Biochemist: Our target is a Sel1 repeat family protein from unclassified Candidatus Tectomicrobia, possibly just one domain of it: MPARRTPLVLFFPLALLLAGAASPPPGFKEGVAAFRKGDYPAALKAFKTIAEGGLAEAQFNVGVMYRQGLGVKADLAEALKWYRKAADQGHPKAQLNLGTMHARGLGVKEDAAEAFKWHKRAAEQGLAQAQRLVGEAYVRGQGAPRDLILAHAWLTLAKKGGDPEAGALLREVAARLSPADLWEAQRLAEGWEPKRPGGLLIAP

The starting binder is a nanobody: QVQLVESGGGLVQAEGSLRLSCLVSGDTFSRSVVGWYRQAPGKQREFVARISSSGITDYADSVRGRFTISKDNSKKTLYLQMGSLQPEDTAVYYCRLLAFGRYWGQGTQVTVSS

Here is the predicted structure of the unmutated complex.
Amino acid sequence: MPARRTPLVLFFPLALLLAGAASPPPGFKEGVAAFRKGDYPAALKAFKTIAEGGLAEAQFNVGVMYRQGLGVKADLAEALKWYRKAADQGHPKAQLNLGTMHARGLGVKEDAAEAFKWHKRAAEQGLAQAQRLVGEAYVRGQGAPRDLILAHAWLTLAKKGGDPEAGALLREVAARLSPADLWEAQRLAEGWEPKRPGGLLIAP
Amino acid sequence: QVQLVESGGGLVQAEGSLRLSCLVSGDTFSRSVVGWYRQAPGKQREFVARISSSGITDYADSVRGRFTISKDNSKKTLYLQMGSLQPEDTAVYYCRLLAFGRYWGQGTQVTVSS
């Protein structure tokens, strides 16, 4: 079977809404409005002020803007720094993007093990794209020992969560499992629940 | 981190019964596939019984009808009720947890005398 990576979707896009907050902090809506108008220097300035104050969603947005060169010259090392700050706070999209940067050597030396660790943290929070990447890693033994039972379980979750690429790989993995191993993989996926950072989660 | 501690092994007469327990640390027990494996002297480790997060059970043919697996999520404890024991059941019994990671206990000896 051909080796597969995520050629179509490498990174999560900039967050245009503040997830889980009762109201956005001062300046966040202004940053989004500036971004939608194409005033990227103003958007970056607004988000960066908030990001320096510690808001993980703003740190993620600043990381995206440095990666894409929006309002600033593209700078992968700076993007990685901001993603790391958000990822350390449990931001799942930042964890996915940080892991992808390590997987592909973007702004940092390529490191499959580091990529796997960050992708797995995002996958454990229920991010379907990260769940597919973790499943792929288990299929190929990239960053983790090869494990088709775990691959099947993660790919099942990714497909259930709407990842468009998980189904094809899931079928390939299922064909390689014994009936007993398939039973175990299916039962493991059925019992799975997302893990959230402790006090960082805000209920709607 | 996950730790598994088996207990309840010992010496028993043929046709006798034993109940094994496995205490699991950590917060993944209730959502995991948990089970029992055994290894007789000079043989490979083999599957005995397993139970899913929702309680669906699966048994090796050699123990079906004689062994019953169960669990108590509140006590984070997996059980194996072993009945109609035969000398062929003599082995070290291992608890196993599969929770998007693989974890084993240290084992507990079961010896069945004729």

How does it sit?

Structural biologist: Mostly against helices. Every structure and outcome here is a model's prediction of binding, with nothing measured. Numbering is sequential along each chain rather than by an antibody scheme, and every residue I mention from 120 upward is the target's.

The binder's CDR1 touches Arg187 and Glu193, while CDR2 lies along Ala180, Trp183, Glu184 and Arg187. CDR3 sets Phe100 into a hydrophobic patch and forms salt bridges to Glu184 and Asp147.

Biochemist: What does R31H+R50V do?

Structural biologist: Arg31 in CDR1 rests against Glu193. Arg50 in CDR2 lies on Trp183, hydrogen-bonds to the Ala180 backbone and pairs with Glu184. The design underperforms the start in silico and has no reliable pose. Valine cannot make Arg50's polar contacts, a plausible cost, though His31 may contribute.

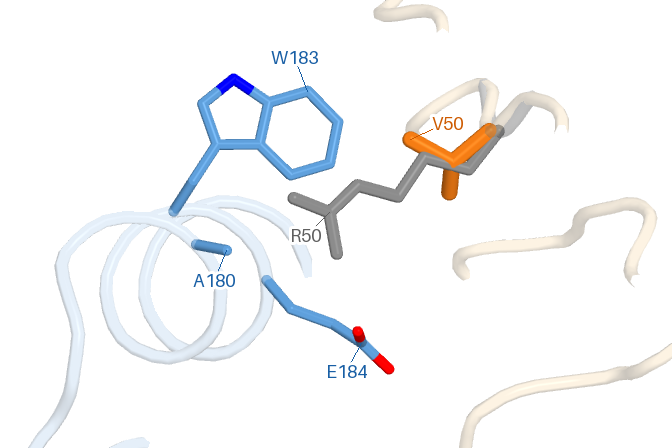
R50V overlaid on the starting pose near Ala180, Trp183 and Glu184, with the old side chain gray, the new one orange and target residues blue. Throughout, dashed lines are the polar contacts of just the one model drawn; a bond that most other predictions lack is treated as absent in the text.

Biochemist: And V33F+I56L?

Structural biologist: Val33 in CDR1 touches Arg187, and Ile56 in CDR2 touches both Arg187 and Trp183. The modelled interface deteriorates, leaving the binder's placement uncertain. A phenyl ring may crowd the helix, but I cannot separate that from the leucine's effect.

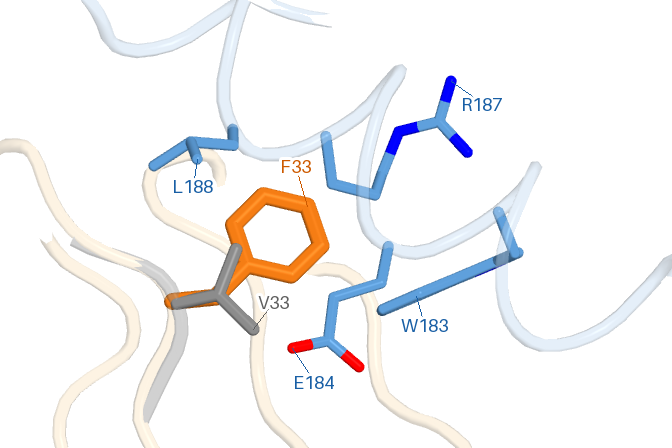
V33F overlaid on the starting pose beside Trp183, Glu184, Arg187 and Leu188.

Biochemist: How about S52Q+F100L?

Structural biologist: Ser52 in CDR2 sits against Arg187, while Phe100 contacts Ala153, Trp154, Leu157, Leu188 and Trp192. In silico the design is about level with the start, which remains the incumbent, our best so far. Leucine may preserve enough hydrophobic character, but without a trustworthy pose that is a guess.

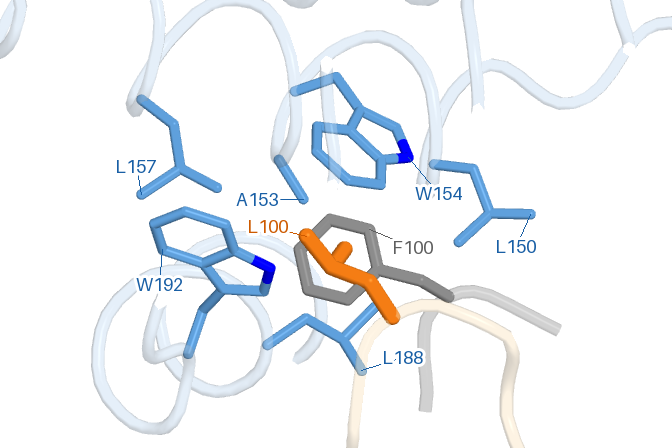
F100L among Ala153, Trp154, Leu157, Leu188 and Trp192.

Biochemist: What happens with S30T+A99W?

Structural biologist: Ser30 in CDR1 has no consistent target contact, and Ala99 in CDR3 only grazes Leu188. The modelled interface improves greatly, making this the incumbent. Trp99 lies against Gly191 and Trp192, while Thr30 still makes no lasting contact. The large ring probably covers surface that alanine cannot reach, although neither mutation is tested alone.

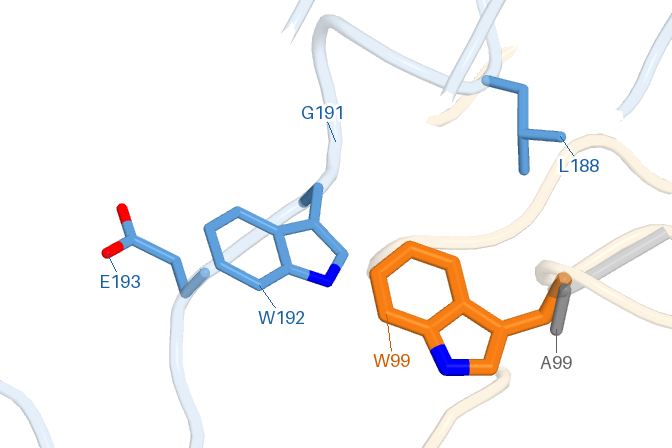
A99W with Leu188, Gly191, Trp192 and Glu193.

Biochemist: With those carried forward, what about I56T+R96F?

Structural biologist: Ile56 now leans on Trp183, and Arg96 in CDR3 makes a salt bridge with Glu184. This design underperforms the incumbent by a wide margin in silico, with no dependable pose. Phenylalanine removes a positive partner from that carboxylate, which I suspect matters, but Thr56 could share the blame.

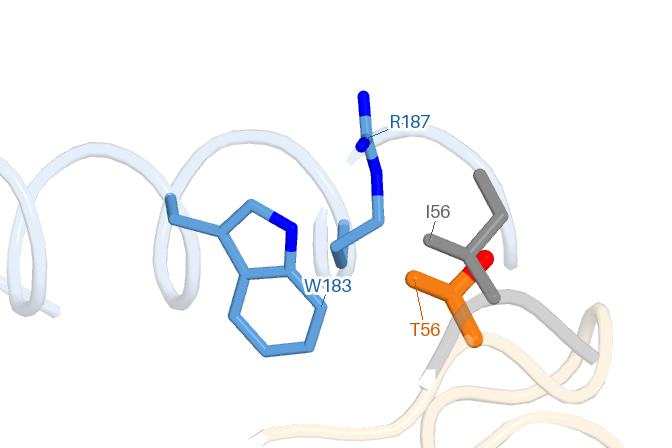
I56T beside Trp183 and Arg187.

Biochemist: And D58F+W99Y?

Structural biologist: Asp58 in CDR2 just brushes Trp183, and Trp99 covers Gly191 and Trp192. The design outperforms the incumbent in silico and replaces it. Phe58 packs against Ala180 and Trp183, nonpolar surface that should suit a ring better than a carboxylate. Tyr99 keeps the Trp192 contact and hydrogen-bonds to the Glu193 backbone, and Val33 picks up Leu188. Either mutation, or both, could account for the gain.

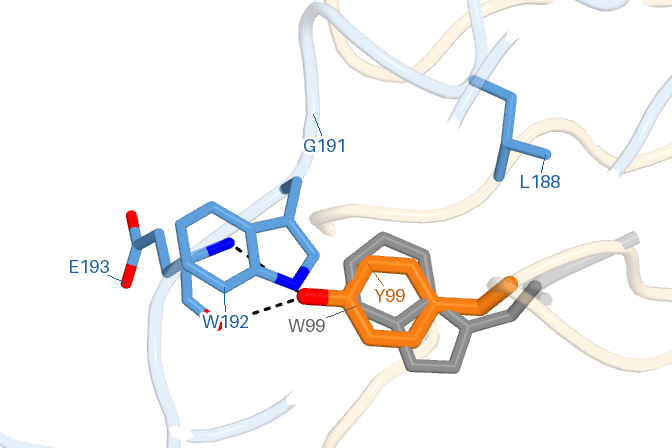
W99Y near Gly191, Trp192 and Glu193.

Biochemist: From there, what does S52R+S53T do?

Structural biologist: Ser52 touches Arg187, and its CDR2 neighbour Ser53 hardly reaches Gly191. The modelled interface deteriorates sharply, and no clear pose emerges. Arginine would bring bulk and positive charge beside the target's Arg187. Repulsion would fit the milder result with neutral glutamine there, though the accompanying mutations differ.

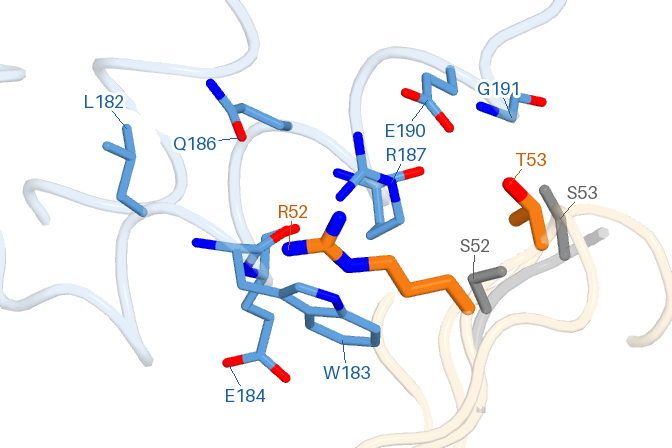
S52R+S53T overlaid on the incumbent's pose near Trp183, Arg187 and Gly191.

Biochemist: What about I56D+G101E?

Structural biologist: Ile56 rests on Trp183, while Gly101 in CDR3 makes only glancing contact with Leu150. The modelled interface improves, and both mutations pass into the new incumbent. Asp56 forms a salt bridge with Arg187, and Glu101 forms one with Lys120. Elsewhere, the framework's Phe47 meets Ala180, Arg50 pairs with Asp181, and Ser52 touches Trp183. Matching the target's positive charges is the likely benefit, though I cannot divide it between the acids.

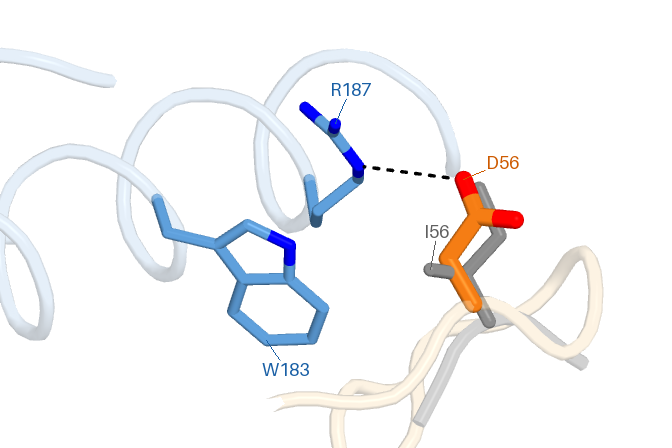
I56D with Trp183 and Arg187.

Biochemist: How does R31K+V33L compare with that?

Structural biologist: Arg31 lies against Glu193, and Val33 now nestles among Glu184, Arg187 and Leu188. In silico, this one underperforms. Lys31 holds no steady contact, whereas Leu33 keeps valine's partners and adds Trp183. The binder's Glu101 also ends up near Glu124, a like charge. Lysine may be a poor substitute for arginine's broad guanidinium group, or the larger leucine may nudge the binder out of position.

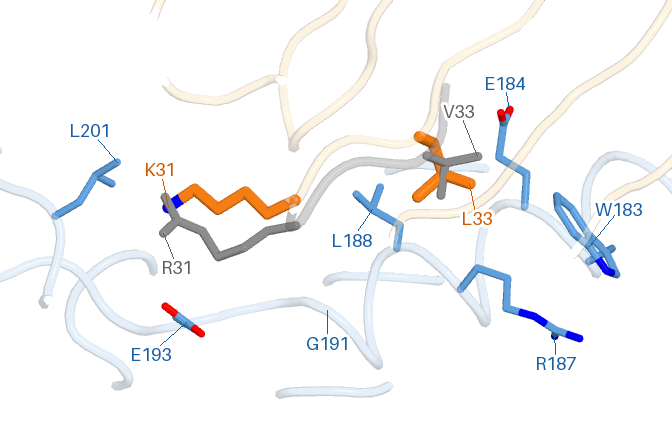
R31K+V33L with Trp183, Glu184, Arg187, Leu188 and Glu193.

Biochemist: And S53R+L98I?

Structural biologist: Ser53 skims Gly191, while Leu98 in CDR3 sits against Glu184 and Leu188. The modelled interface deteriorates severely, with no convincing placement for the binder. Isoleucine branches closer to the backbone and may fit that spot badly, but the much larger side chain at 53 is also a suspect.

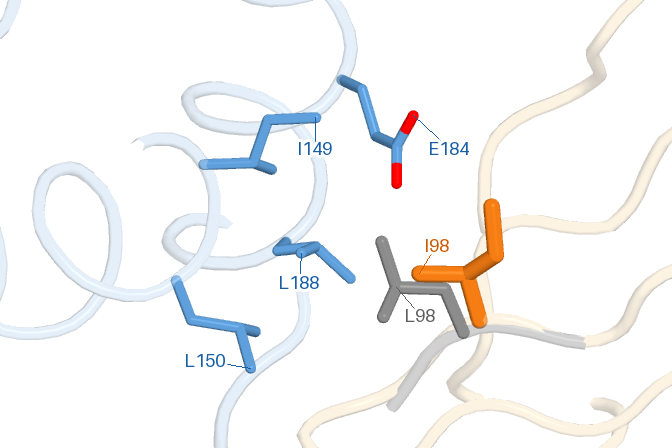
L98I among Ile149, Leu150, Glu184 and Leu188.

Biochemist: What comes of V33L+Y99A?

Structural biologist: Val33 contacts Glu184, Arg187 and Leu188, and Tyr99 lies on Trp192 while bonding to the Glu193 backbone. The design heavily underperforms in silico. Ala99 merely grazes Leu188, and Leu33 touches only Trp183 and Glu184. Arg31 loses Glu193, Leu98 loses Leu188, Arg102 gains a bridge to Glu184, and Glu101 again approaches Glu124. V33L costs less when paired with R31K, so I infer that losing the aromatic ring does much of this damage.

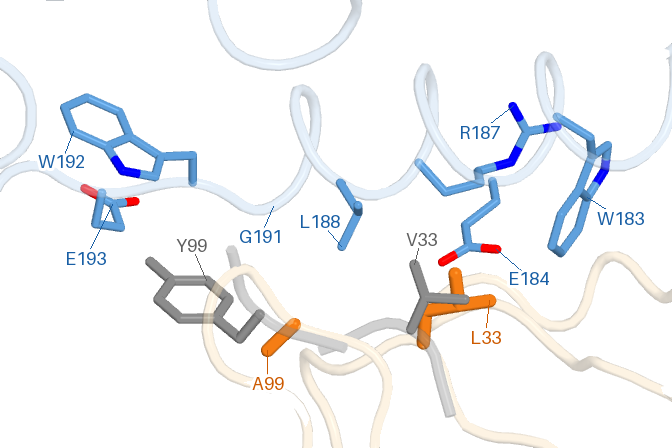
V33L+Y99A with Trp183, Glu184, Leu188, Trp192 and Glu193.

Biochemist: How does F58E+F100M fare?

Structural biologist: Phe58 covers Ala180 and Trp183, and Phe100 occupies its hydrophobic patch. The modelled interface deteriorates markedly. Glu58 scarcely reaches either partner, and Met100 retains Ala153, Trp154 and Trp192 but loses Leu157 and Leu188. The Phe47 contact with Ala180 and the Arg50 bridge to Asp181 also disappear. Both sites seem less well covered, with an acid again facing nonpolar surface at 58.

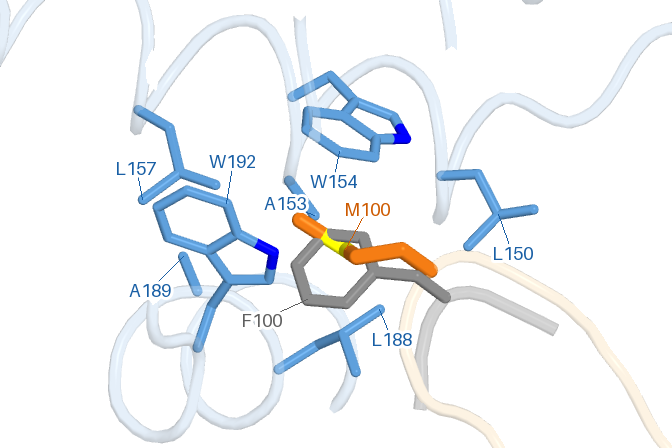
F100M among Ala153, Trp154, Leu157, Leu188 and Trp192.

Biochemist: And E101P+R102P?

Structural biologist: These CDR3 residues form salt bridges, Glu101 with Lys120 and Arg102 with Asp147. In silico the design underperforms drastically, and its pose is unresolved. Both charges are gone, and consecutive prolines restrict the backbone, which could also displace the neighbouring Phe100.

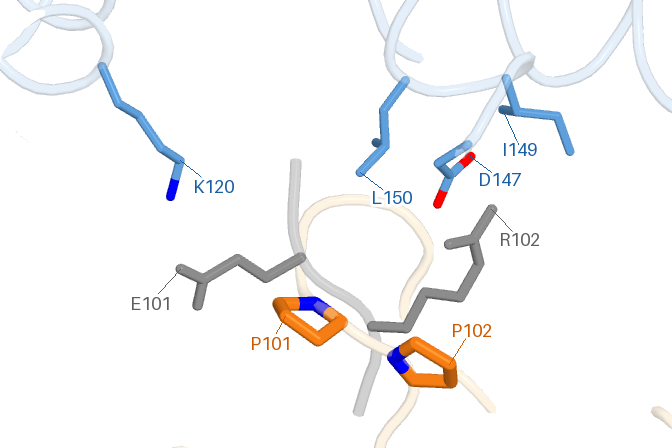
E101P+R102P overlaid on the incumbent's pose near Lys120, Asp147, Ile149 and Leu150.

Biochemist: What about I51Q+Y99M?

Structural biologist: Ile51 in CDR2 has only marginal contact with Trp183, while Tyr99 engages Trp192 and the Glu193 backbone. The modelled interface deteriorates greatly, yielding no reliable pose. Methionine offers neither a flat ring nor a hydroxyl. Position 51 also usually faces into a nanobody's core, so glutamine might unsettle CDR2.

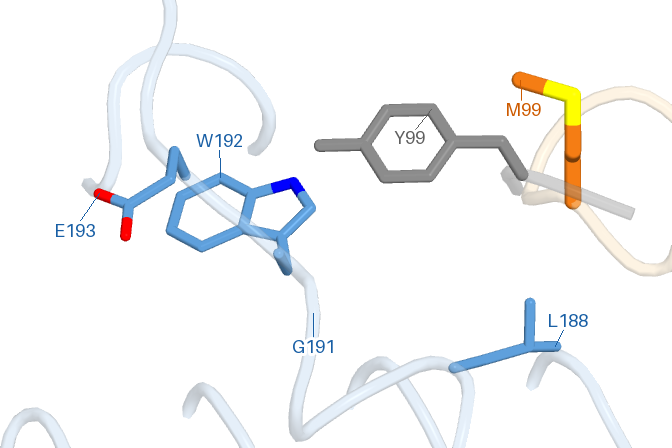
Y99M beside Leu188, Gly191, Trp192 and Glu193.

Biochemist: What does S53L+L98I give?

Structural biologist: Again, Ser53 is at the fringe by Gly191, and Leu98 meets Glu184 and Leu188. The design underperforms by a large margin in silico, without a settled pose. L98I is common to this design and the one with Arg53, which casts suspicion on isoleucine. Yet every replacement of Ser53 also accompanies a large loss, so the cause stays open.

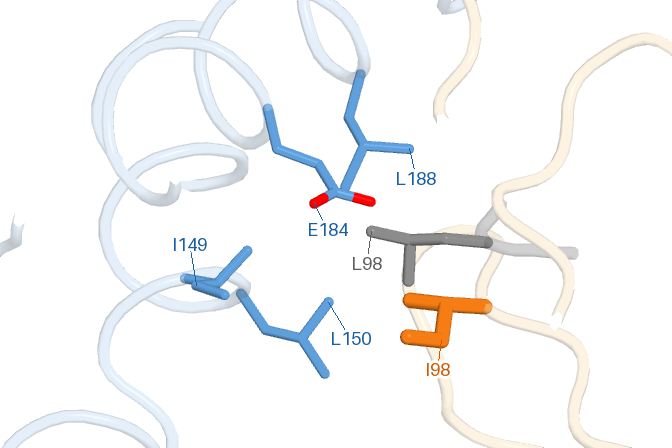
L98I with Ile149, Leu150, Glu184 and Leu188.

Biochemist: And Y99S+F100M?

Structural biologist: Tyr99 and Phe100 both touch Trp192, with the tyrosine also bonding to Glu193's backbone and the phenylalanine extending across the hydrophobic patch. The modelled interface deteriorates steeply, and the binder's position is uncertain. Serine has a hydroxyl but little reach, and removing both rings probably strips away much of CDR3's packing.

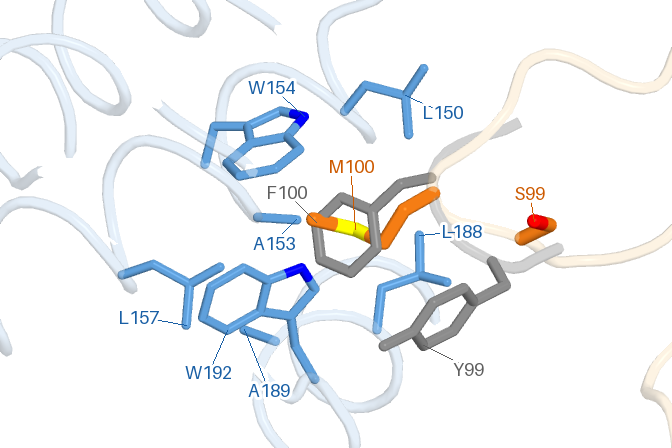
Y99S+F100M with Ala153, Trp154, Leu157, Leu188 and Trp192.

Biochemist: Which design is best overall?

Structural biologist: The incumbent carrying S30T+I56D+D58F+A99Y+G101E. It far outperforms the start in silico, and its interface is predicted with confidence. Its sequence is: QVQLVESGGGLVQAEGSLRLSCLVSGDTFTRSVVGWYRQAPGKQREFVARISSSGDTFYADSVRGRFTISKDNSKKTLYLQMGSLQPEDTAVYYCRLLYFERYWGQGTQVTVSS

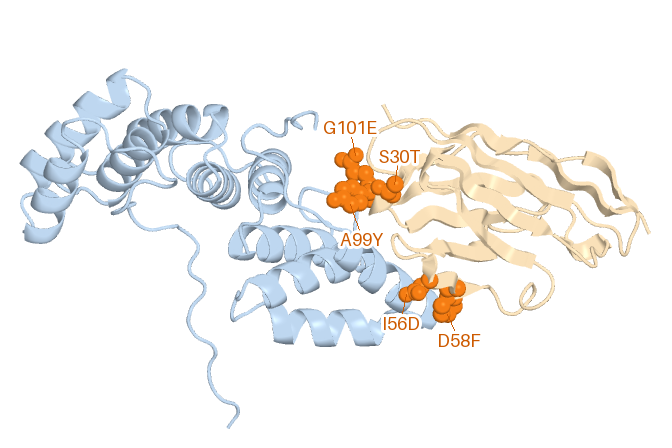
The whole final complex, with the target pale blue, the binder pale orange and side chains that differ from the start as orange spheres.

Biochemist: So what does this target want from a binder?

Structural biologist: The predictions favor aromatic packing supported by matched charges. Position 99 suits a large aromatic against Trp192, with tyrosine adding a hydrogen bond to the Glu193 backbone. Phe100 covers the patch around Trp154, Leu157 and Leu188, though leucine there roughly holds level in an early design. Phe58 covers Ala180 and Trp183, while Val33 and Leu98 fit against Glu184 and Leu188.

For charge, they favor acids at 56 and 101, facing Arg187 and Lys120. They also favor keeping Arg50 and Arg96 at Glu184, Arg102 at Asp147 and Arg31 by Glu193. Thr30 comes along with no evident role.

The predictions argue against small or nonaromatic residues at 99, methionine at 100, an acid at 58 and prolines at 101 and 102. Extra bulk at 33 or 53, glutamine at 51, arginine at 52 and isoleucine at 98 also look unpromising. Because the mutations all come in pairs, each of these single-position preferences remains an inference.